Mutating a minibinder against a fungal RING-type protein

The starting design is a 66-residue minibinder with three helices, and its target is a RING-type domain-containing protein from Dothideomycetes, possibly just one domain of it. All structures and changes in binding here are computed, and none has been checked by experiment.

Target: MDLSLRCNSLKCRQRLADRAVVTTCSHIFCVPCSDALGLSSSANGIRMCPACDAQLANPDDAVVTQLNPTEDYKTSVLSGLSPTIIMECCSRGISFYQYQVTQEIMYHDYMAKNLADRYANLNSQMDNVIKDANSEISGLRDKLERGFANGLKTSCNH

Starting design: MNKLLKEQYRKKFPTPEEQYEFARRPANYFLDYLIEEDPEGYADPKEQEETRRILTERYEEALFKD

Predicted complex (target, then binder):
Amino acid sequence: MDLSLRCNSLKCRQRLADRAVVTTCSHIFCVPCSDALGLSSSANGIRMCPACDAQLANPDDAVVTQLNPTEDYKTSVLSGLSPTIIMECCSRGISFYQYQVTQEIMYHDYMAKNLADRYANLNSQMDNVIKDANSEISGLRDKLERGFANGLKTSCNH
Amino acid sequence: MNKLLKEQYRKKFPTPEEQYEFARRPANYFLDYLIEEDPEGYADPKEQEETRRILTERYEEALFKD
């Protein structure tokens, strides 16, 4: 139904199921990548998002999130908020998902075009090699025809 | 339907200069990944700069333009 979220570390891209670290700059990372990239600890001050270099200055800028929260948790988080605030939260949540989908489409679209361009370039290079080889073959055939008359025997020492 | 996304990002980065500077960040991250995966294909610094320009423009288009 919904697009599965993936770790935004490009070397990882693991599908996210249970928990992930979500940033206020619209990025998400699996817990192992978050640990490796320094998002789990603020020991050296301001954390930086590896995907966009955003400063994650506040503890709330990168938080471990349960992607499938319990029904009781959903009630607890929303209860007490005005309808206006709930709508603002929904808008921000939808925007996060839109960023993730957009990013995935861009990665795949660029990689497909890049591969198509490489394929076209390789075909052009192969055509040039074939043309050069055919020209060389034609030249060698002409030399052989003339060499039968006079000079082919002397060229064997090359 | 990226209308909400673009409205939020235009509000946060209202000038073309701010939009460009933000878009370069994820573009640089993607370029670094591409270089790691194909160092020979990106050995020429001019190719790296052209790719960075293209990726930055794609992020600008996706986040700020309609």

The binder lies along a target helix running from about S91 to R118. Its first helix meets the S91 to Y99 stretch, its second reaches the target loops around L10 and C52 and the helical patch of Y107, Y110 and M111, and its third touches target Y99, M106, D109 and Y110. Each round mutates the best design so far and is compared with it. Below, target residues are identified as such, and all others belong to the binder.

Round 1 tries L34F in the second helix, where leucine rests against target Y110 and M111. What is L34F likely to do to binding?

Prediction: Likely diminish it greatly. Phenylalanine keeps both partners, but nearby F30 loses them, and N2 loses its hydrogen bond to target T102. The ring probably crowds a patch that leucine already fills. L34 stays.

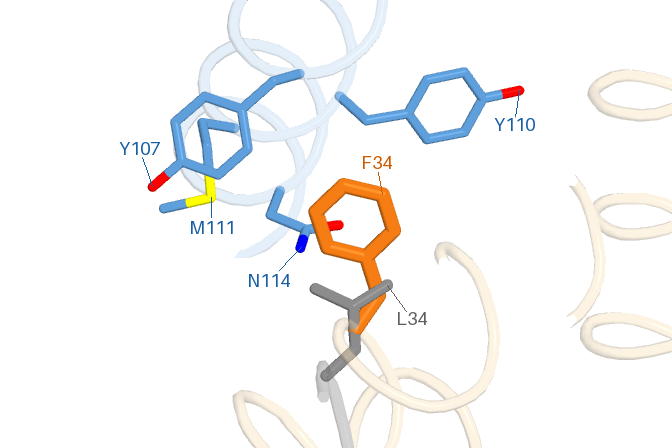
L34F beside target Y107, Y110, M111 and N114, with the old side chain gray, the new one orange and target residues blue. In every panel, a dashed line is a polar contact in that particular model; some don't hold up in repeat predictions, and the text doesn't count them.

Round 2 combines L5I and I54M. In the first helix, L5 lies against target Q98 and Y99 and makes a backbone hydrogen bond to Q98. In the third, I54 only grazes target Y110. What happens to binding in this variant?

Prediction: It likely goes down. M54 remains peripheral, while I5 touches target I94, S95 and Q98, giving up Y99 and the hydrogen bond. N2, L4 and Q8 also lose contacts. Isoleucine's branching near the backbone may reseat the first helix, though the mutations are not separated. Neither is kept.

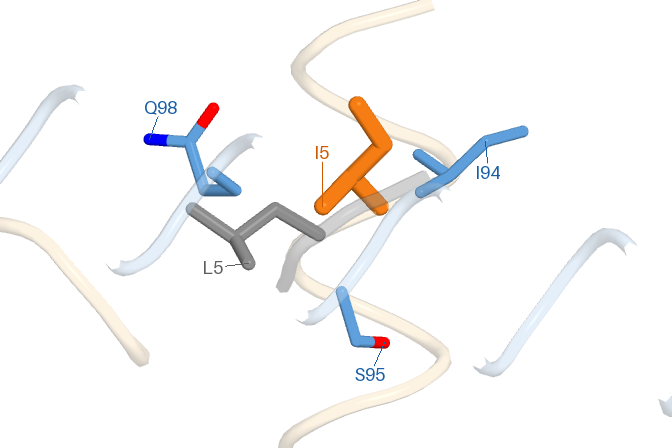
L5I with target I94, S95 and Q98, the old binder overlaid on the new pose.

Round 3 makes L34I, replacing the leucine that touches target Y110 and M111. What is the consequence for binding?

Prediction: None. I34 retains only target Y110, and losses elsewhere, including the salt bridge from D38 to target R118, come with new packing by L5, F30 and Y33. The site seems to tolerate a leucine-sized aliphatic group better than a ring. With no clear gain, L34 stays.

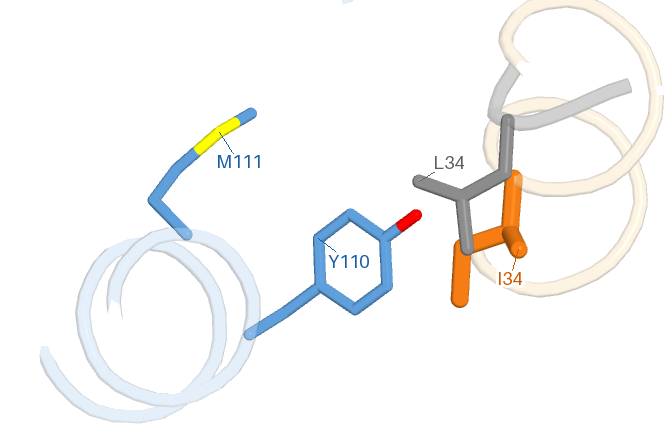
L34I beside target Y110 and M111.

Round 4 introduces G41Y in the loop after the second helix, where glycine has no lasting contact with the target. Does this variant bind less or more avidly than the best design so far?

Prediction: More avidly. Y41 lies against target R118 and neighboring Y42 gains a hydrogen bond to target Y110, although Y9 loses its bond to target S26. Aromatic rings pair well with arginine's flat, charged end, which plausibly extends the interface here. G41Y is carried forward.

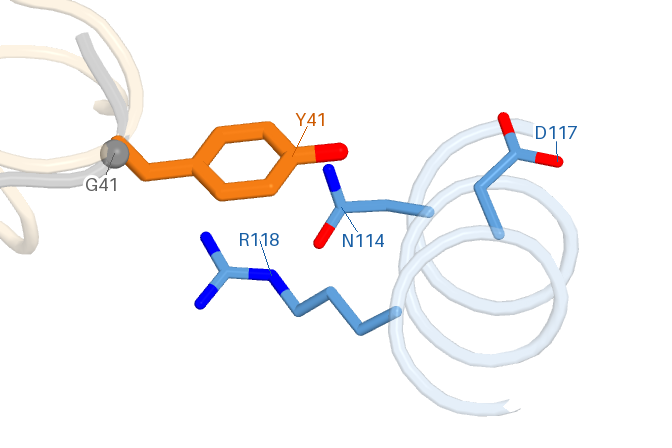
G41Y with target N114, D117 and R118.

Round 5 pairs L55K with A62R in the third helix. L55 packs against target Y110, and A62 just brushes target T102 and M106. How is binding affected?

Prediction: Negatively, and by a lot. K55 still touches target Y110 and R62 reaches target T102 and I105, but N2 and Q8 lose hydrogen bonds. Long, charged side chains may fit poorly against this largely nonpolar surface, and either could be responsible. Both are dropped.

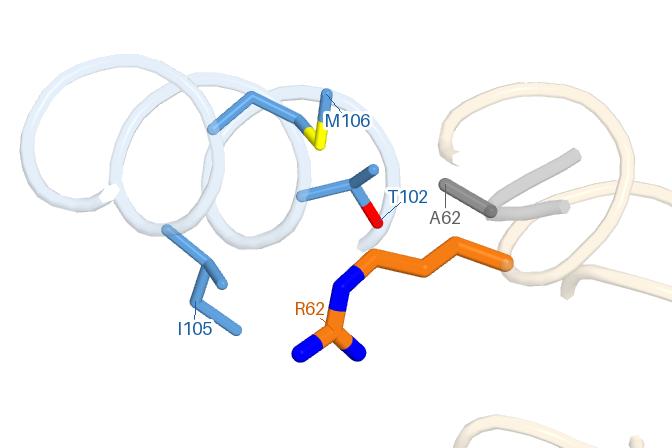
A62R with target T102, I105 and M106.

Round 6 tests P26A and A62K. P26, in the second helix, lightly touches target A51, C52 and Y99, as A62 does target T102 and M106. What is this pair likely to do to binding?

Prediction: Likely diminish it sharply. A26 only skims target A51, while K62 packs against target T102 and M106 and F22 gains target C52. These contacts do not explain the drop. A long positive residue at 62 is a suspect shared with round 5, but is never tested alone. Neither mutation is kept.

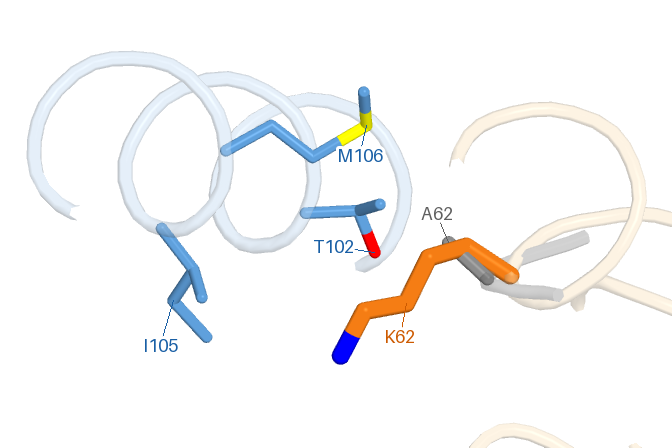
A62K with target T102, I105 and M106.

Round 7 applies L4R and L5E to the first helix. L4 sits against target S91 and I94, and L5 against target S95, Q98 and Y99, with its backbone bonded to Q98. What happens to binding?

Prediction: It likely goes far down. R4 makes no stable contact, E5 keeps only its packing against target Q98, and Y9 loses target Y99. Swapping leucines for charges probably removes the nonpolar face that seats this helix. Both leucines stay.

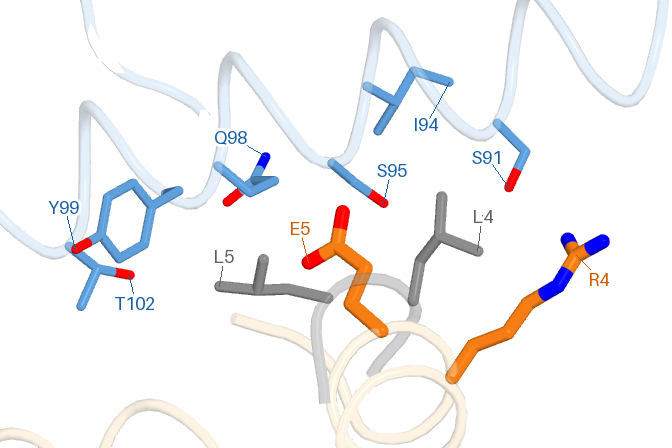
L4R and L5E with target S91, I94, S95, Q98, Y99 and T102.

Round 8 combines P26L and Y59Q. P26 skims target A51, C52 and Y99, and Y59, in the third helix, leans on target M106. What verdict describes the consequence for binding?

Prediction: Improvement. L26 and F22 now pack against target C52, and Q59 keeps target M106 while hydrogen bonding to target Q103. Y9 regains target S26 and K12 bonds to the backbone of target T24, though N2 loses its bond. Leucine may fill space that proline leaves open, and glutamine offers a matching amide, but the credit cannot be divided. Both are carried forward.

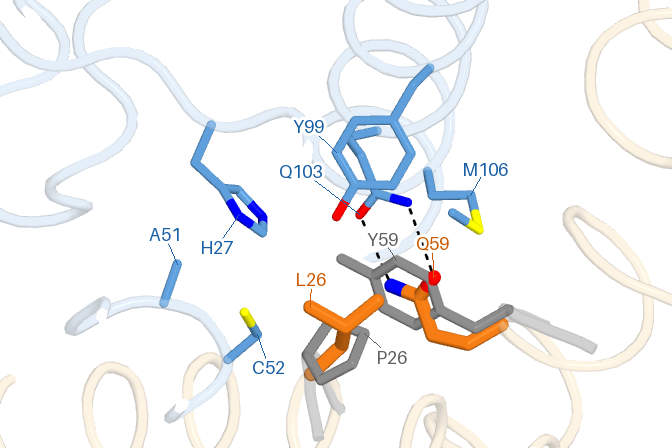
P26L and Y59Q with target H27, A51, C52, Y99, Q103 and M106.

Round 9 makes E36R in the second helix, where glutamate touches target K11 and forms a salt bridge with it. Is binding less or more avid than in the best design so far?

Prediction: Less avid. R36 still touches target K11, now with like charges close together, and Y42 and T51 lose their contacts with target Y110. Those more distant losses may matter more than the charge, and the contacts leave the cause unsettled. E36 stays.

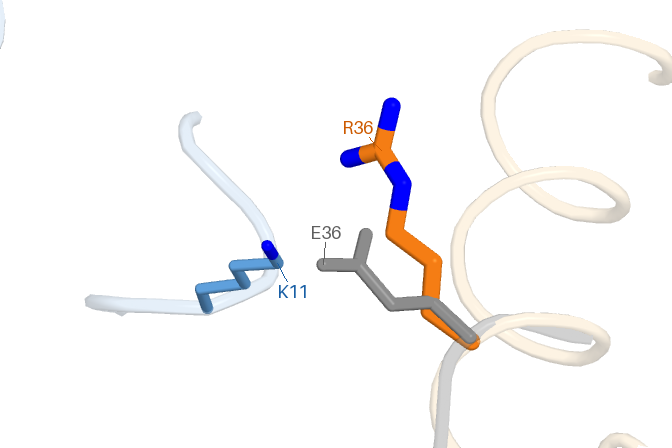
E36R beside target K11.

Round 10 tries F30L and D38W. F30, in the second helix, nestles among target L10, Y107, Y110 and M111, while D38, in the following loop, forms a salt bridge with target R118. How is binding affected?

Prediction: Negatively. L30 reaches only target L10, W38 trades the salt bridge for packing against target N114 and R118, and Y42 loses its bond to target Y110. Leucine is probably too small to span the hydrophobic patch, though the lost charge pair may also count. Both are dropped.

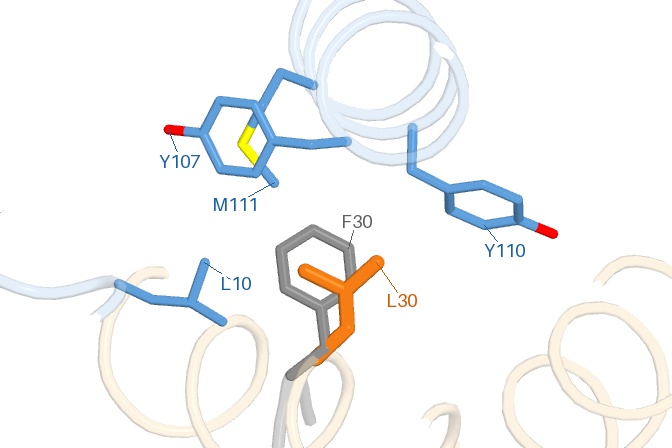
F30L with target L10, Y107, Y110 and M111.

Round 11 changes both ends with M1F and L63E. The backbone of M1 hydrogen bonds to target Q98, and L63, in the third helix, rests on target Y99. What are these mutations likely to do to binding?

Prediction: Likely diminish it severely. The variant cannot be placed reliably on the target, so there are no new contacts to interpret. A charge replacing leucine against an aromatic ring is a plausible cause, but M1F may contribute. Neither is kept.

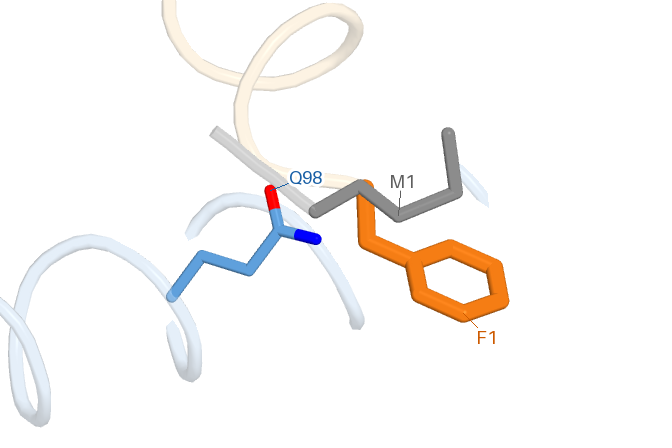
M1F near target Q98, with the variant overlaid on the earlier design's pose.

Round 12 puts R58K and L63P in the third helix. R58 is here only in light contact with target M106 and D109, and L63 touches target Y99. What happens to binding?

Prediction: It likely falls steeply, again with no trustworthy pose. Proline tends to disrupt helices and, like glutamate, removes leucine's nonpolar reach. That points to L63, although neither round isolates it. Both mutations are dropped.

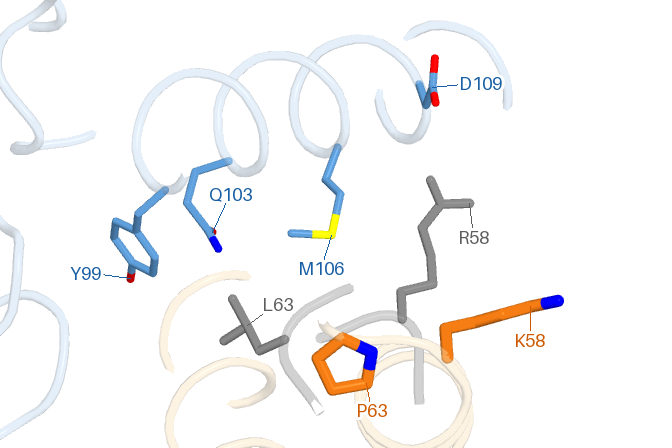
R58K and L63P with target Y99, Q103, M106 and D109, the variant overlaid on the earlier design's pose.

Round 13 tests Y9V in the first helix, where tyrosine packs against target Y99 and hydrogen bonds to target S26. What is the consequence for binding?

Prediction: Decline, and a large one. V9 loses both partners and touches target M106 instead, while L4 and Q8 lose target S91. Without the ring, the first helix apparently slips out of position. Y9V is not kept.

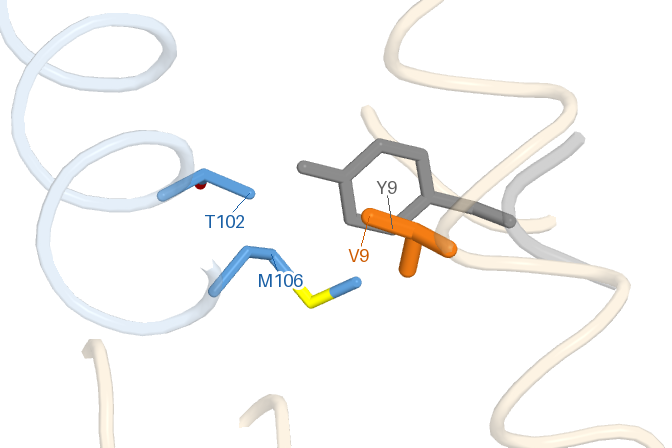
Y9V with target T102 and M106, the old binder overlaid on the new pose.

Round 14 combines M1N and Y9F. M1 has its backbone bond to target Q98, and Y9 contacts target S26 and Y99. Does the variant bind less or more avidly than the best design so far?

Prediction: More avidly. N1 has no persistent contact, and F9 keeps target Y99 without the bond to target S26. Set beside Y9V, this suggests that the ring matters and the hydroxyl is dispensable. No new contact explains the gain, and either mutation could supply it. Both are carried forward.

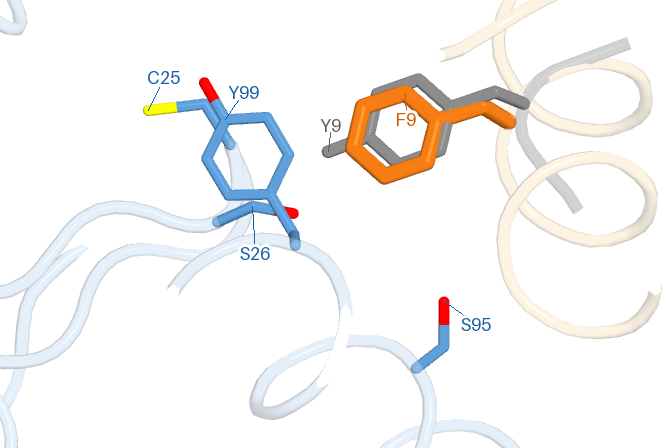
Y9F with target C25, S26, S95 and Y99.

Round 15 makes E36K, replacing the glutamate paired with target K11. How is binding affected?

Prediction: It isn't, really. K36 puts a like charge near target K11 at no clear cost. The salt bridge therefore seems to contribute little, and charge reversal alone is unlikely to explain round 9. E36 stays.

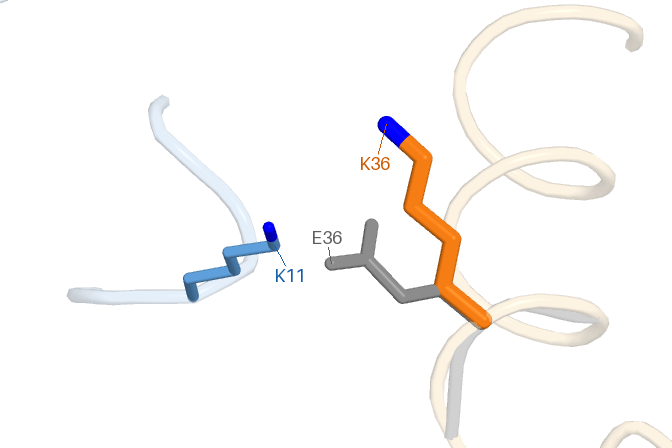
E36K beside target K11.

Round 16 tries K12R in the first helix, where lysine hydrogen bonds to target S26 and the backbone of target T24. What is K12R likely to do to binding?

Prediction: Likely next to nothing. R12 keeps the bond to target S26 and loses the other. Either long hydrogen-bond donor seems adequate here, and K12 stays.

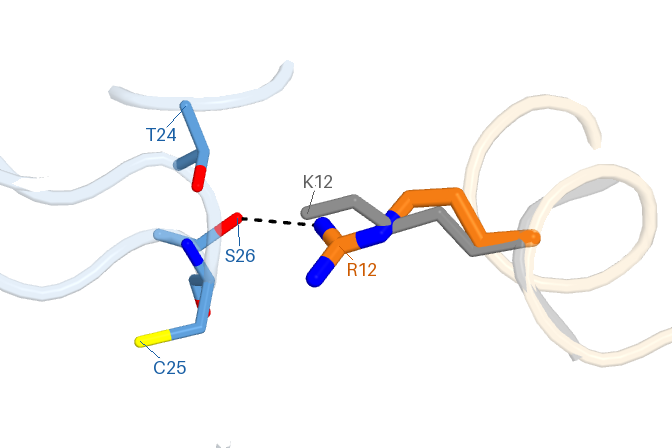
K12R with target T24, C25 and S26.

Round 17 introduces R25Q in the second helix, where arginine lies against target C52. What happens to binding?

Prediction: It likely goes down a great deal, and no dependable pose emerges. Arginine's length, or its charge near target D53, may help locate the binder, though its one-sided link to the target through C52 hardly explains so large a loss. R25 stays.

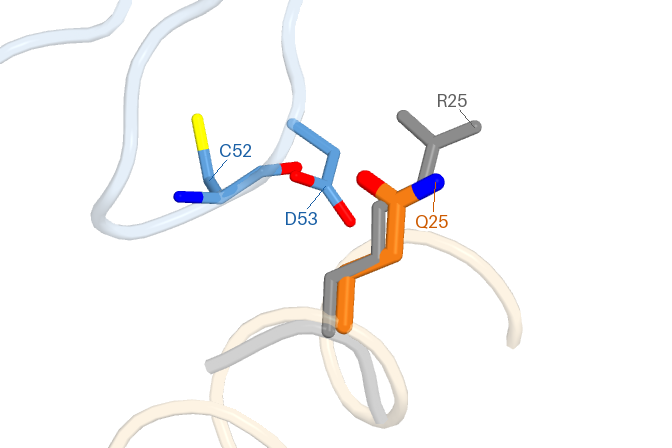
R25Q with target C52 and D53, the variant overlaid on the earlier design's pose.

The best design overall comes from round 14 and carries M1N, Y9F, P26L, G41Y and Y59Q. It is predicted to bind far better than the start, with a confidently modelled interface.

Final design: NNKLLKEQFRKKFPTPEEQYEFARRLANYFLDYLIEEDPEYYADPKEQEETRRILTERQEEALFKD

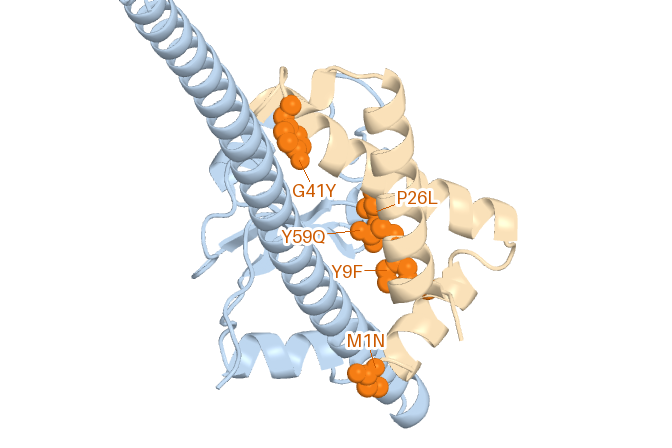
The whole final complex, with the target pale blue, the binder pale orange and side chains that differ from the start as orange spheres.

For this target, the predictions favor nonpolar cover of its long helix. Leucines at binder positions 4, 5, 26 and 63 and an aromatic ring at 9 meet the area around target I94 and Y99. A ring at 30 and leucine-sized groups at 34 and 55 cover the patch around target Y110 and M111, while Y29 and Y33 engage the target loop at L10. The predictions also favor tyrosine at 41 against target R118, arginine at 25 by target C52, and glutamine at 59 by target Q103, the last tested only together with L26. Position 12 accepts lysine or arginine, and 36 accepts glutamate or lysine.

The predictions disfavor a ring at 34, valine at 9, glutamine at 25 and arginine at 36. On the less certain evidence of paired mutations, they also advise against shrinking F30, isoleucine at 5, proline at 63, and charges at 4, 5, 55, 62 or 63.